# Mutating a nanobody against UPF0235 protein C0606_10300

The nanobody covered a mostly helical surface on UPF0235 protein C0606_10300, from Alphaproteobacteria. The main helix ran from a patch of small hydrophobic side chains to a charged end, with an arginine-bearing loop alongside.

Target sequence: MPFDDAVTIAADHMLVRVRLTPKANRDDIDGVQEGADGMSSVTARVRAVPEKGAANAALQKMLAKTLRVGKTDVTVVSGTTARLKVVRIDGDGPALAVALKARVEDT

Starting nanobody: EVQLVESGGGLVQPGGSLTLSCAASGFTFSKHISAWYRQAPGKKRELVAGILTSGSALYMDSVKGRFTISRDNAKNSVYLQMNSLRAEDTAVYYCATVKSGDLYAPALFGPGALWGQGTLVTVSS

The two are predicted to dock like this:
């Protein structure tokens, strides 16, 4: 249920709410966390600094690699300067959601 | 050898219920991600629900609140409980599975997945 609340699934894309920690000691997708507002987010970390889009680019690359889609298929569509972001991932939304849920929950 | 066998399909009236079963043999089902797909006449095969090795499930919006996917690793089986059935649910339903370690989005639809032969569900007055 927490993961299901962090994503919106369409036939041709998925939207994922992501809380990103930049300047971390590794790039990783950590899990799902419910925020104080009751909304769930996938938690992720990247080594990249939060400047000049570097953290967003690292997040996009990491998600593209994890889901085996092209880097241009992953776009930060909201929160480009905030830790809390919405990321659009183009492709078969249902398949993307199952794959991301498995990565987040089965590790 | 290795196979998945679906059962439980049939003819049912709108608003009715059915339980589909998928029995696996020849491998350790508990280490697999499993899903139910369906294909209506003239349409592409679509995901209905998926279930992780942990039993955690994901549902497409069209069936959320009406369908429940579950697994029983002791019986080497995956189930789909279908309630409040509609004419639009008429399809051949397929059980599909892939090893958890081999999972990525293309693998759910690619040659690495193991598929059953399907079971027909008809929802009609």
């Amino acid at each position: 249920m927490p993961f299901d609340d962090a994503v919106t699934i369409a036939a041709d894309h998925m939207l994922v709410r992501v809380r990103l920690t930049p300047k971390a000691n590794r790039d990783d997708i950590d899990g799902v966390q419910e925020g104080a507002d009751g909304m769930s987010s996938v938690t992720a970390r990247v080594r990249a600094v939060p400047e000049k889009g570097a953290a967003n680019a690292a997040l996009q690359k990491m998600l593209a690699k994890t889901l085996r889609v092209g880097k241009t298929d992953v776009t930060v569509v909201s929160g480009t300067t905030a830790r809390l972001k919405v990321v659009r991932i183009d492709g078969d939304g249902p398949a993307l959601a199952v794959a991301l849920k498995a990565r987040v929950e089965d590790t | 050898e290795v196979q998945l066998v679906e059962s439980g399909g049939g003819l049912v009236q709108p608003g009715g219920s059915l339980t589909l079963s998928c029995a696996a043999s020849g491998f350790t089902f508990s280490k697999h991600i499993s899903a139910w797909y369906r294909q209506a006449p003239g349409k592409k095969r679509e995901l209905v629900a998926g279930i992780l090795t942990s039993g955690s499930a994901l549902y497409m919006d069209s069936v959320k609140g009406r369908f429940t996917i579950s697994r029983d690793n002791a019986k080497n089986s995956v189930y789909l409980q279908m309630n409040s059935l509609r004419a639009e649910d008429t399809a051949v339903y397929y059980c599909a599975t892939v090893k958890s370690g081999d999972l990525y989005a293309p693998a759910l639809f690619g040659p690495g997945a193991l598929w059953g032969q399907g079971t027909l569900v008809t929802v009609s007055s």

All structures here were modeled, and every effect on binding is a prediction drawn from them, not a measurement. Residues are numbered sequentially along each chain, not by an antibody scheme.

Initially, the binder's CDR2 lay against target A97, V98, K101, A102, E105 and D106. Its framework residues L47 and M60 met target P94, while CDR3 reached from the helix to target R68. Each design was compared with the parent sequence, meaning the best one up to that point.

## Design 1: L52T

With L52T in CDR2, predicted affinity fell. The leucine had rested against target K101, A102, E105 and D106. A shorter threonine may have covered that stretch less well, but the variant could not be placed reliably on the target.

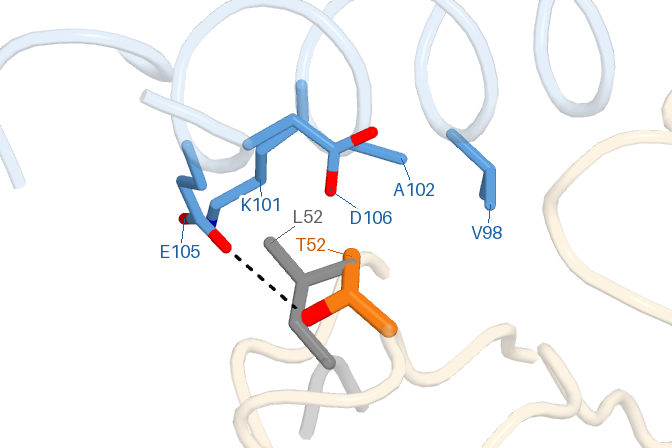
L52T beside target K101, A102, E105 and D106, with the old side chain gray, the new one orange and target residues blue. In every panel, a dashed line is a polar contact in that particular model; the discussion ignores those that don't recur across predictions.

## Design 2: L103I + A105S

The CDR3 pair L103I + A105S lowered predicted affinity. Binder L103 had contacted target A99, and binder A105 had contacted target L96. No dependable pose emerged. Either isoleucine's different branching or serine's polar hydroxyl could have disturbed this hydrophobic patch.

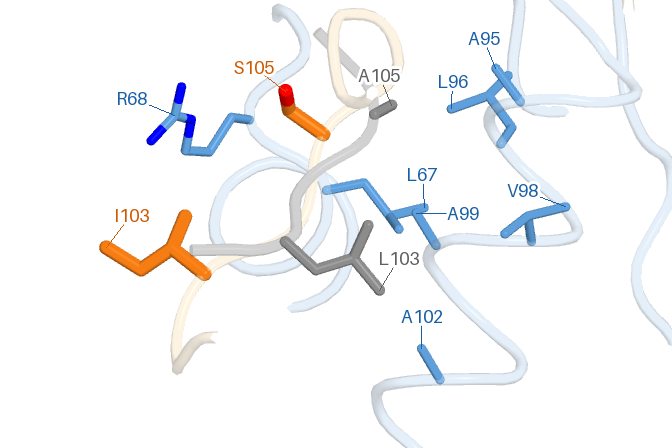
L103I + A105S with target R68, A95, L96 and A99.

## Design 3: I33L + L58I + F109S

I33L + L58I + F109S changed all three CDRs, and predicted affinity fell sharply. Binder I33 had grazed the helix, L58 had leaned on target A97, V98 and K101, and F109 had met target D92. Losing an aromatic ring while reshaping two aliphatic side chains plausibly spoiled the fit, though the new pose was uncertain and no single mutation could be blamed.

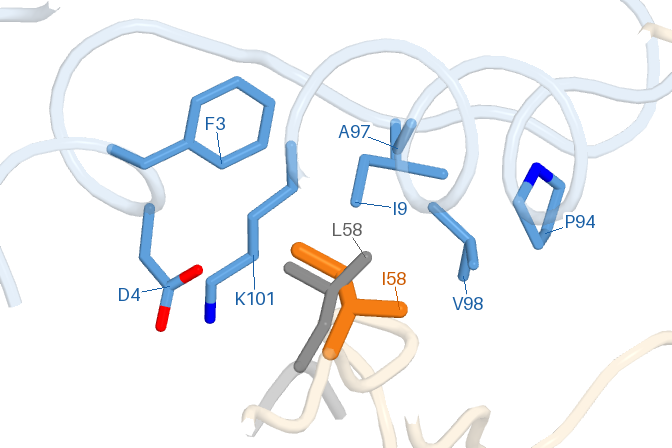
L58I among target I9, A97, V98 and K101.

## Design 4: S54R + K99R + A107R

S54R + K99R + A107R added one arginine to CDR2 and two to CDR3, and predicted affinity rose. Binder R54 only brushed target D106, as the serine had. R99, like the lysine, had no stable partner, and R107 gained a marginal contact with target A95.

Positive charge near the helix's acidic end may have helped, but these contacts explained little. All three mutations entered the parent sequence.

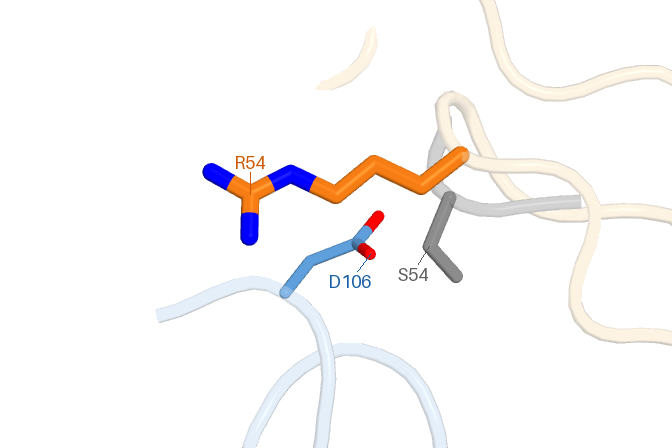
S54R next to target D106.

## Design 5: H32Y + Y104S + P106G

After H32Y + Y104S + P106G, predicted affinity fell. Position 32 in CDR1 had no lasting contact with either side chain. In CDR3, S104 kept the tyrosine's contact with target R68, whereas G106 lost the proline's packing against target R68 and V69 and only skimmed D92. Trading rigid proline for flexible glycine may have loosened the loop, although that change was not isolated.

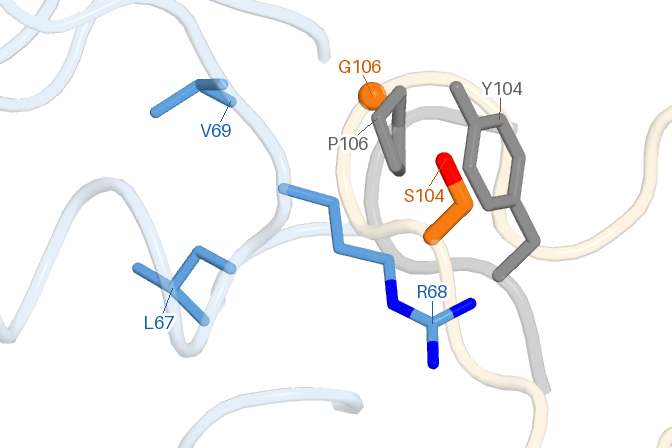
Y104S + P106G near target L67, R68 and V69.

## Design 6: L52T + T53N

The adjacent CDR2 mutations L52T + T53N raised predicted affinity. Binder T52 gave up leucine's contact with target D106, stayed against K101, A102 and E105, and added a hydrogen bond to E105. Binder N53 hydrogen-bonded to target D106, as T53 had.

Nearby, binder R54 gained packing against target E105 and a salt bridge to D106, and binder S56 took over from L58 against target K101. A polar network seemed to suit these carboxylates. Since L52T alone had been unfavorable, its value probably depended on N53, the added arginines or both. Both mutations were carried forward.

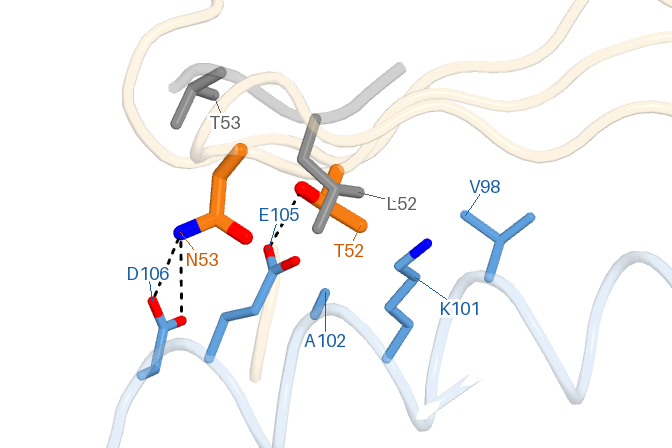
L52T + T53N facing target K101, A102, E105 and D106.

## Design 7: I33N + L103V

With I33N + L103V, predicted affinity fell steeply. In the parent sequence, I33 of CDR1 now sat against target V98 and A99, and L103 of CDR3 against target K65. The variant had no trustworthy pose. One likely cost was placing asparagine's amide against nonpolar side chains that offer it no hydrogen bonds.

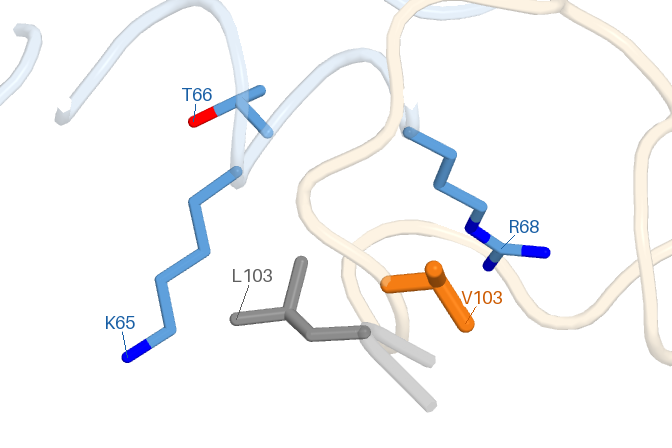
L103V laid onto the earlier design's pose, near target K65, T66 and R68.

## Design 8: V98Q + L108D

V98Q + L108D, both in CDR3, brought a large fall in predicted affinity. Binder V98 had only grazed target R68, while L108 had nestled against target R68, L96 and A99. Burying an aspartate there could be costly, but without a reliable pose its effect could not be separated from the glutamine's.

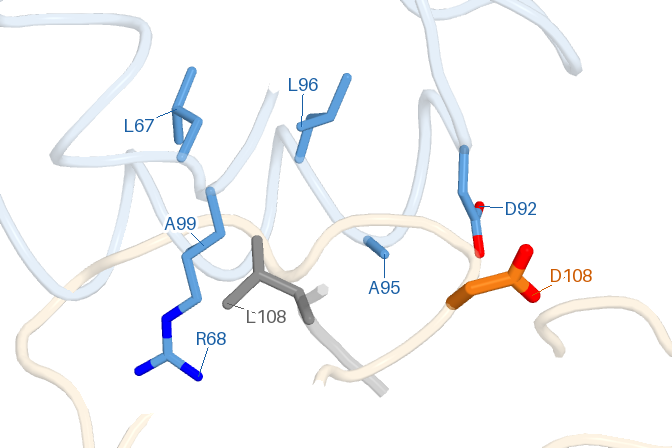
L108D laid onto the earlier design's pose, with target R68, L96 and A99.

## Design 9: V98K

On its own, V98K lowered predicted affinity. The binder's valine had lightly touched target R68, and the lysine found no steady partner. So small a contact change hardly explained the result; this position near the base of CDR3 may instead have influenced the loop's shape.

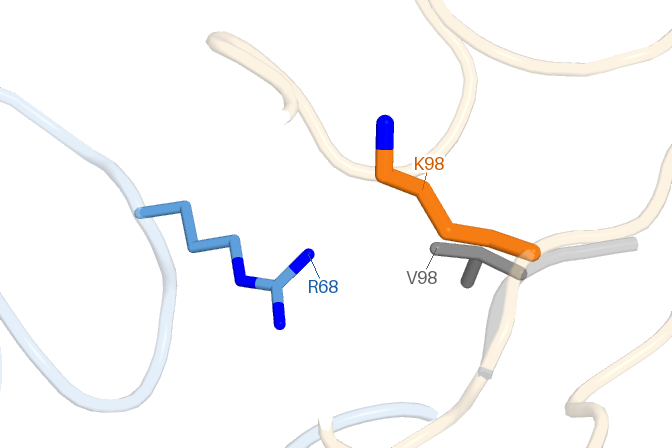
Binder mutation V98K and target R68.

## Design 10: L58W

L58W in CDR2 made predicted affinity fall markedly. The leucine had fitted against target I9, A97 and V98, and the tryptophan variant could not be positioned with confidence. Both residues are hydrophobic, so the indole ring was probably too bulky for the site.

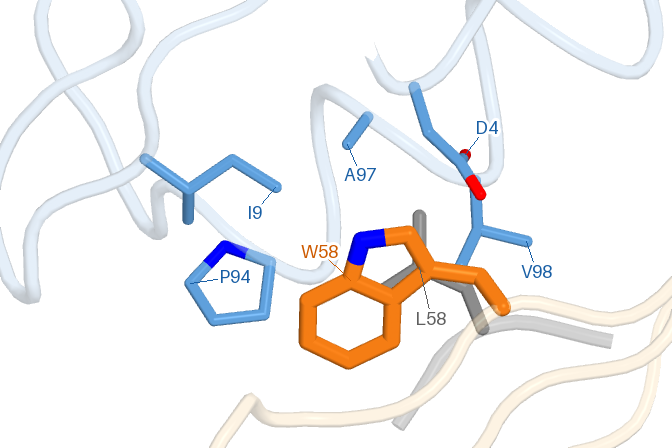
L58W beside target I9, P94, A97 and V98.

## Design 11: I33T + R99E

For I33T + R99E, the fall in predicted affinity was large. Binder I33 had covered target V98 and A99, and binder R99 had by now formed a backbone hydrogen bond with target R68. The new pose was unresolved. Threonine offered less hydrophobic surface, and the charge reversal might have rearranged CDR3; either could have contributed.

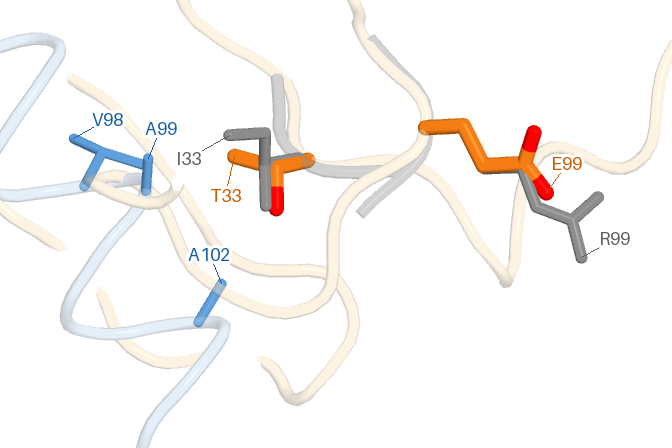
I33T + R99E laid onto the earlier design's pose, with target V98, A99 and A102.

## Design 12: V98W + L108D

V98W + L108D left predicted affinity about the same. Binder D108 lost the leucine's contacts with target R68, L96 and A99, while binder W98 exchanged valine's faint touch on target R68 for packing against A95.

L108D had accompanied a large fall when paired with V98Q, so tryptophan may have compensated for the missing leucine, or glutamine may have caused much of the earlier loss. The parent sequence was kept.

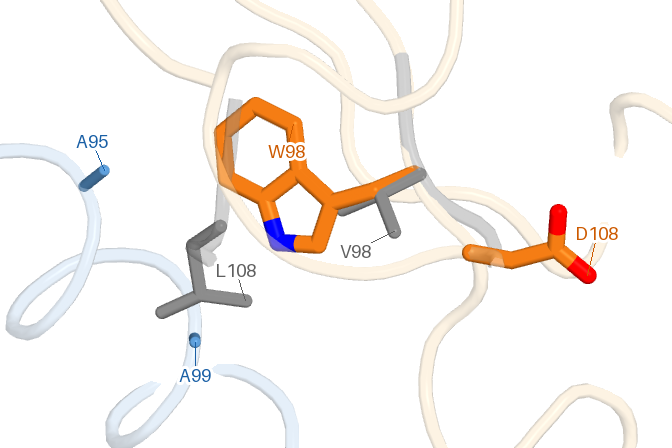
V98W + L108D near target A95 and A99, with the old binder laid onto the new pose.

## Design 13: S56K + G101D + D102L

With S56K + G101D + D102L, predicted affinity fell a long way. S56 in CDR2 had touched target K101 and hydrogen-bonded to E105. In CDR3, G101 had skimmed target R68 and D102 had made a backbone hydrogen bond with it. No convincing pose remained. A lysine might have broken the serine's bond and repelled target K101, and the other two mutations might have distorted their loop.

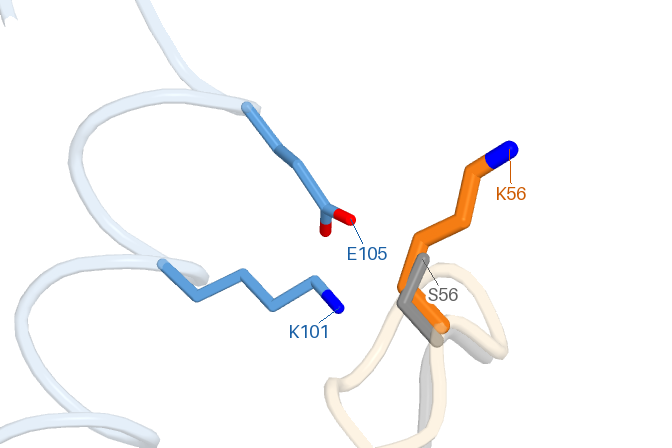
S56K with target K101 and E105.

## Design 14: L103V

When L103V was made alone, predicted affinity rose. The leucine had lain against target K65, whereas the valine only just reached target R68. The contacts did not explain the gain, though a smaller, branched residue may have suited the CDR3 conformation. The result also pointed to I33N as the damaging mutation in design 7. L103V joined the parent sequence.

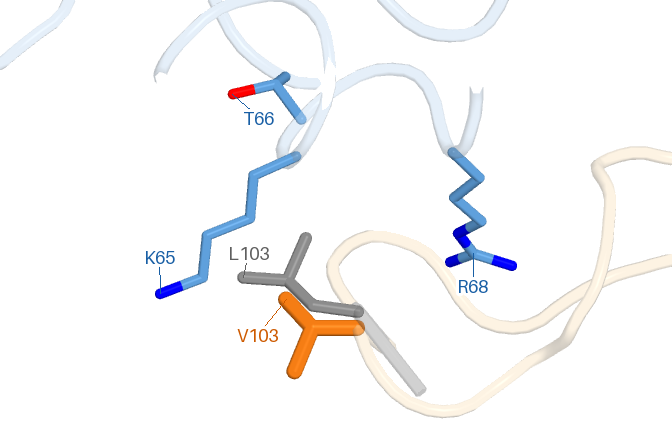
L103V near target K65, T66 and R68.

## Design 15: G101S

G101S in CDR3 lowered predicted affinity. Glycine's slight contact with target R68 disappeared, while binder L58 gained packing against target V98. Neither change clearly accounted for the fall. Glycine allows backbone angles that other residues resist, and the loop may have needed that freedom.

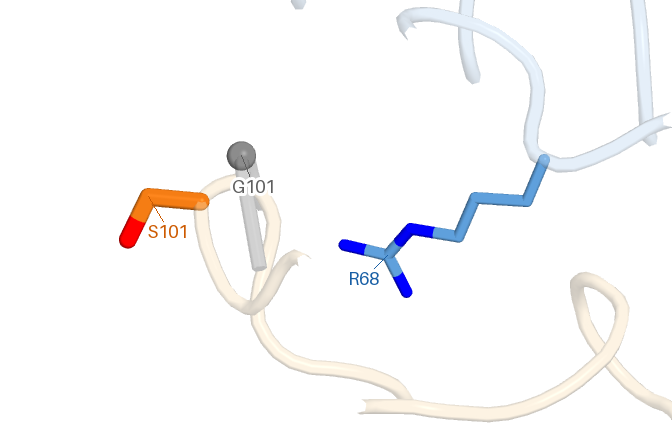
G101S and target R68.

## Design 16: N53T

N53T restored the starting residue in CDR2, and predicted affinity fell. The asparagine's hydrogen bond to target D106 dwindled to a glancing contact. Binder D102 also lost its backbone hydrogen bond with target R68, although L58 gained contact with target V98. Threonine had bonded to D106 when binder position 52 was leucine, so asparagine's longer reach appeared to matter specifically beside T52.

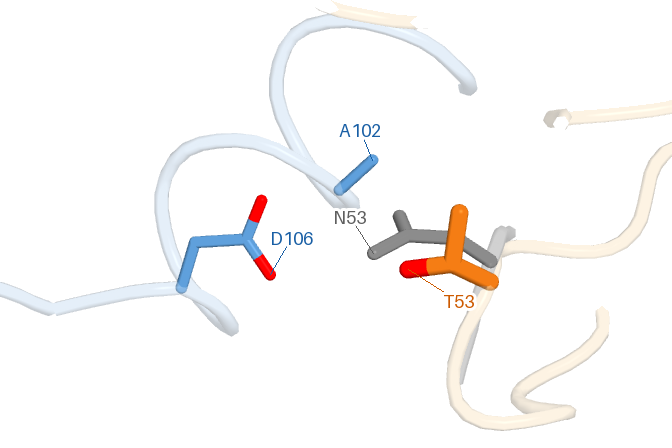
N53T beside target A102 and D106.

## Design 17: S100Y

With S100Y in CDR3, predicted affinity held roughly steady. The serine had hovered at the edge of target R68, A102 and D106, whereas the tyrosine settled against target A102, R103 and D106. Meanwhile, binder N53 lost its hydrogen bond to D106, perhaps cancelling the benefit of the added packing. The mutation was not retained.

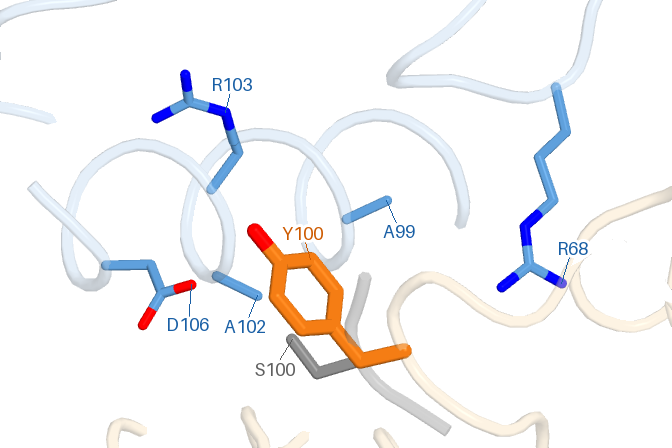
S100Y with target R68, A102, R103 and D106.

## Design 18: G50Q

G50Q in CDR2 produced a steep fall in predicted affinity. The glycine had been in faint contact with target V98, and the variant yielded no credible pose. There was probably too little room for a glutamine side chain between the binder and the helix.

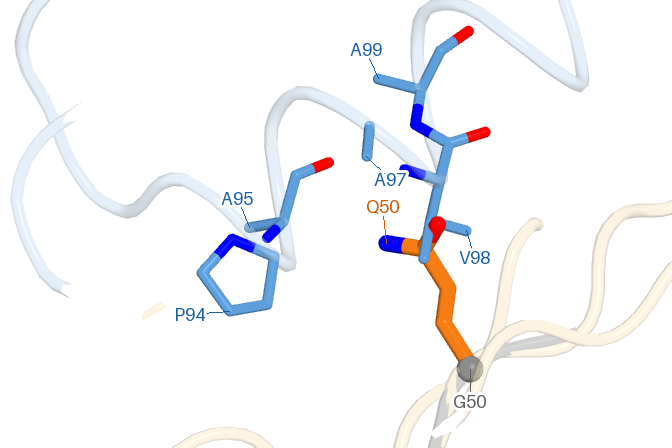
G50Q laid onto the earlier design's pose, facing target P94, A95 and V98.

## Design 19: T52L + V98I + R107T

Under T52L + V98I + R107T, predicted affinity fell heavily. Binder L52 still met target K101 and A102 but lost threonine's packing and hydrogen bond with E105. Binder positions 98 and 107 both lost their light contact with target R68.

The pose also shifted. Binder L58 gained target F3 and K101, and Y104 gained target R68, but binder I33 left target V98 and A99, and framework Y37 lost its hydrogen bond to target D92. The new contacts apparently did not repay those losses, which could not be assigned to one mutation.

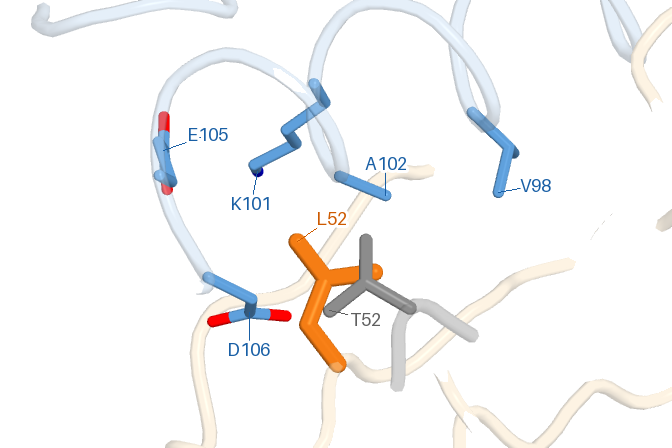
T52L against target K101, A102 and E105.

## The final sequence

The best overall was design 14, carrying L52T + T53N + S54R + K99R + L103V + A107R. Its predicted affinity was far above that of the starting nanobody, and its interface was modeled with moderate confidence.

Final nanobody: EVQLVESGGGLVQPGGSLTLSCAASGFTFSKHISAWYRQAPGKKRELVAGITNRGSALYMDSVKGRFTISRDNAKNSVYLQMNSLRAEDTAVYYCATVRSGDVYAPRLFGPGALWGQGTLVTVSS

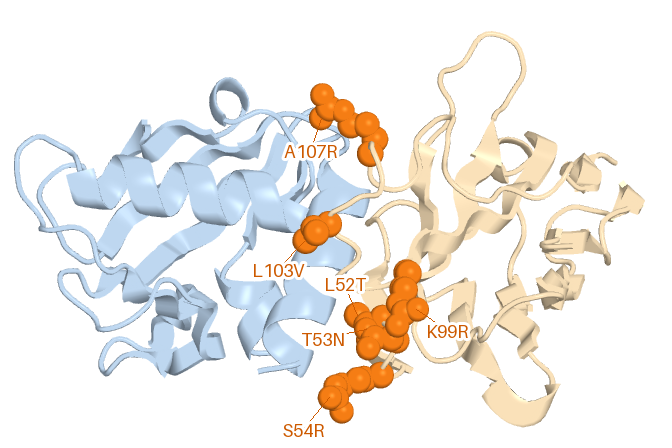
The whole final complex, with the target pale blue, the binder pale orange and side chains that differ from the start as orange spheres.

## What this target wants from a binder

At the helix's charged end, the predictions favored a polar CDR2 whose residues worked together. Binder T52 and S56 hydrogen-bonded to target E105, N53 hydrogen-bonded to target D106, and R54 formed a salt bridge with that same aspartate. Binder A57 added a backbone hydrogen bond with target K101.

Over the nonpolar patch, they favored medium-sized hydrophobic side chains: binder I33 on target V98 and A99, and binder L58 on target I9 and A97. Binder L108 and F109 extended this cover, although L108 could be replaced when V98W came with it. Framework L47 and M60 met target P94 and Y37 bonded to target D92, but none of the three was varied.

Beside target R68, the favored CDR3 made backbone hydrogen bonds through R99 and D102, with glycine at 101 and valine at 103.

The predictions argued against bulky replacements at binder positions 50 and 58, lysine at 98 and, on evidence from combined mutations, polar residues at 33. Extra packing brought no predicted gain when it came at the expense of a hydrogen bond to the helix's acidic end.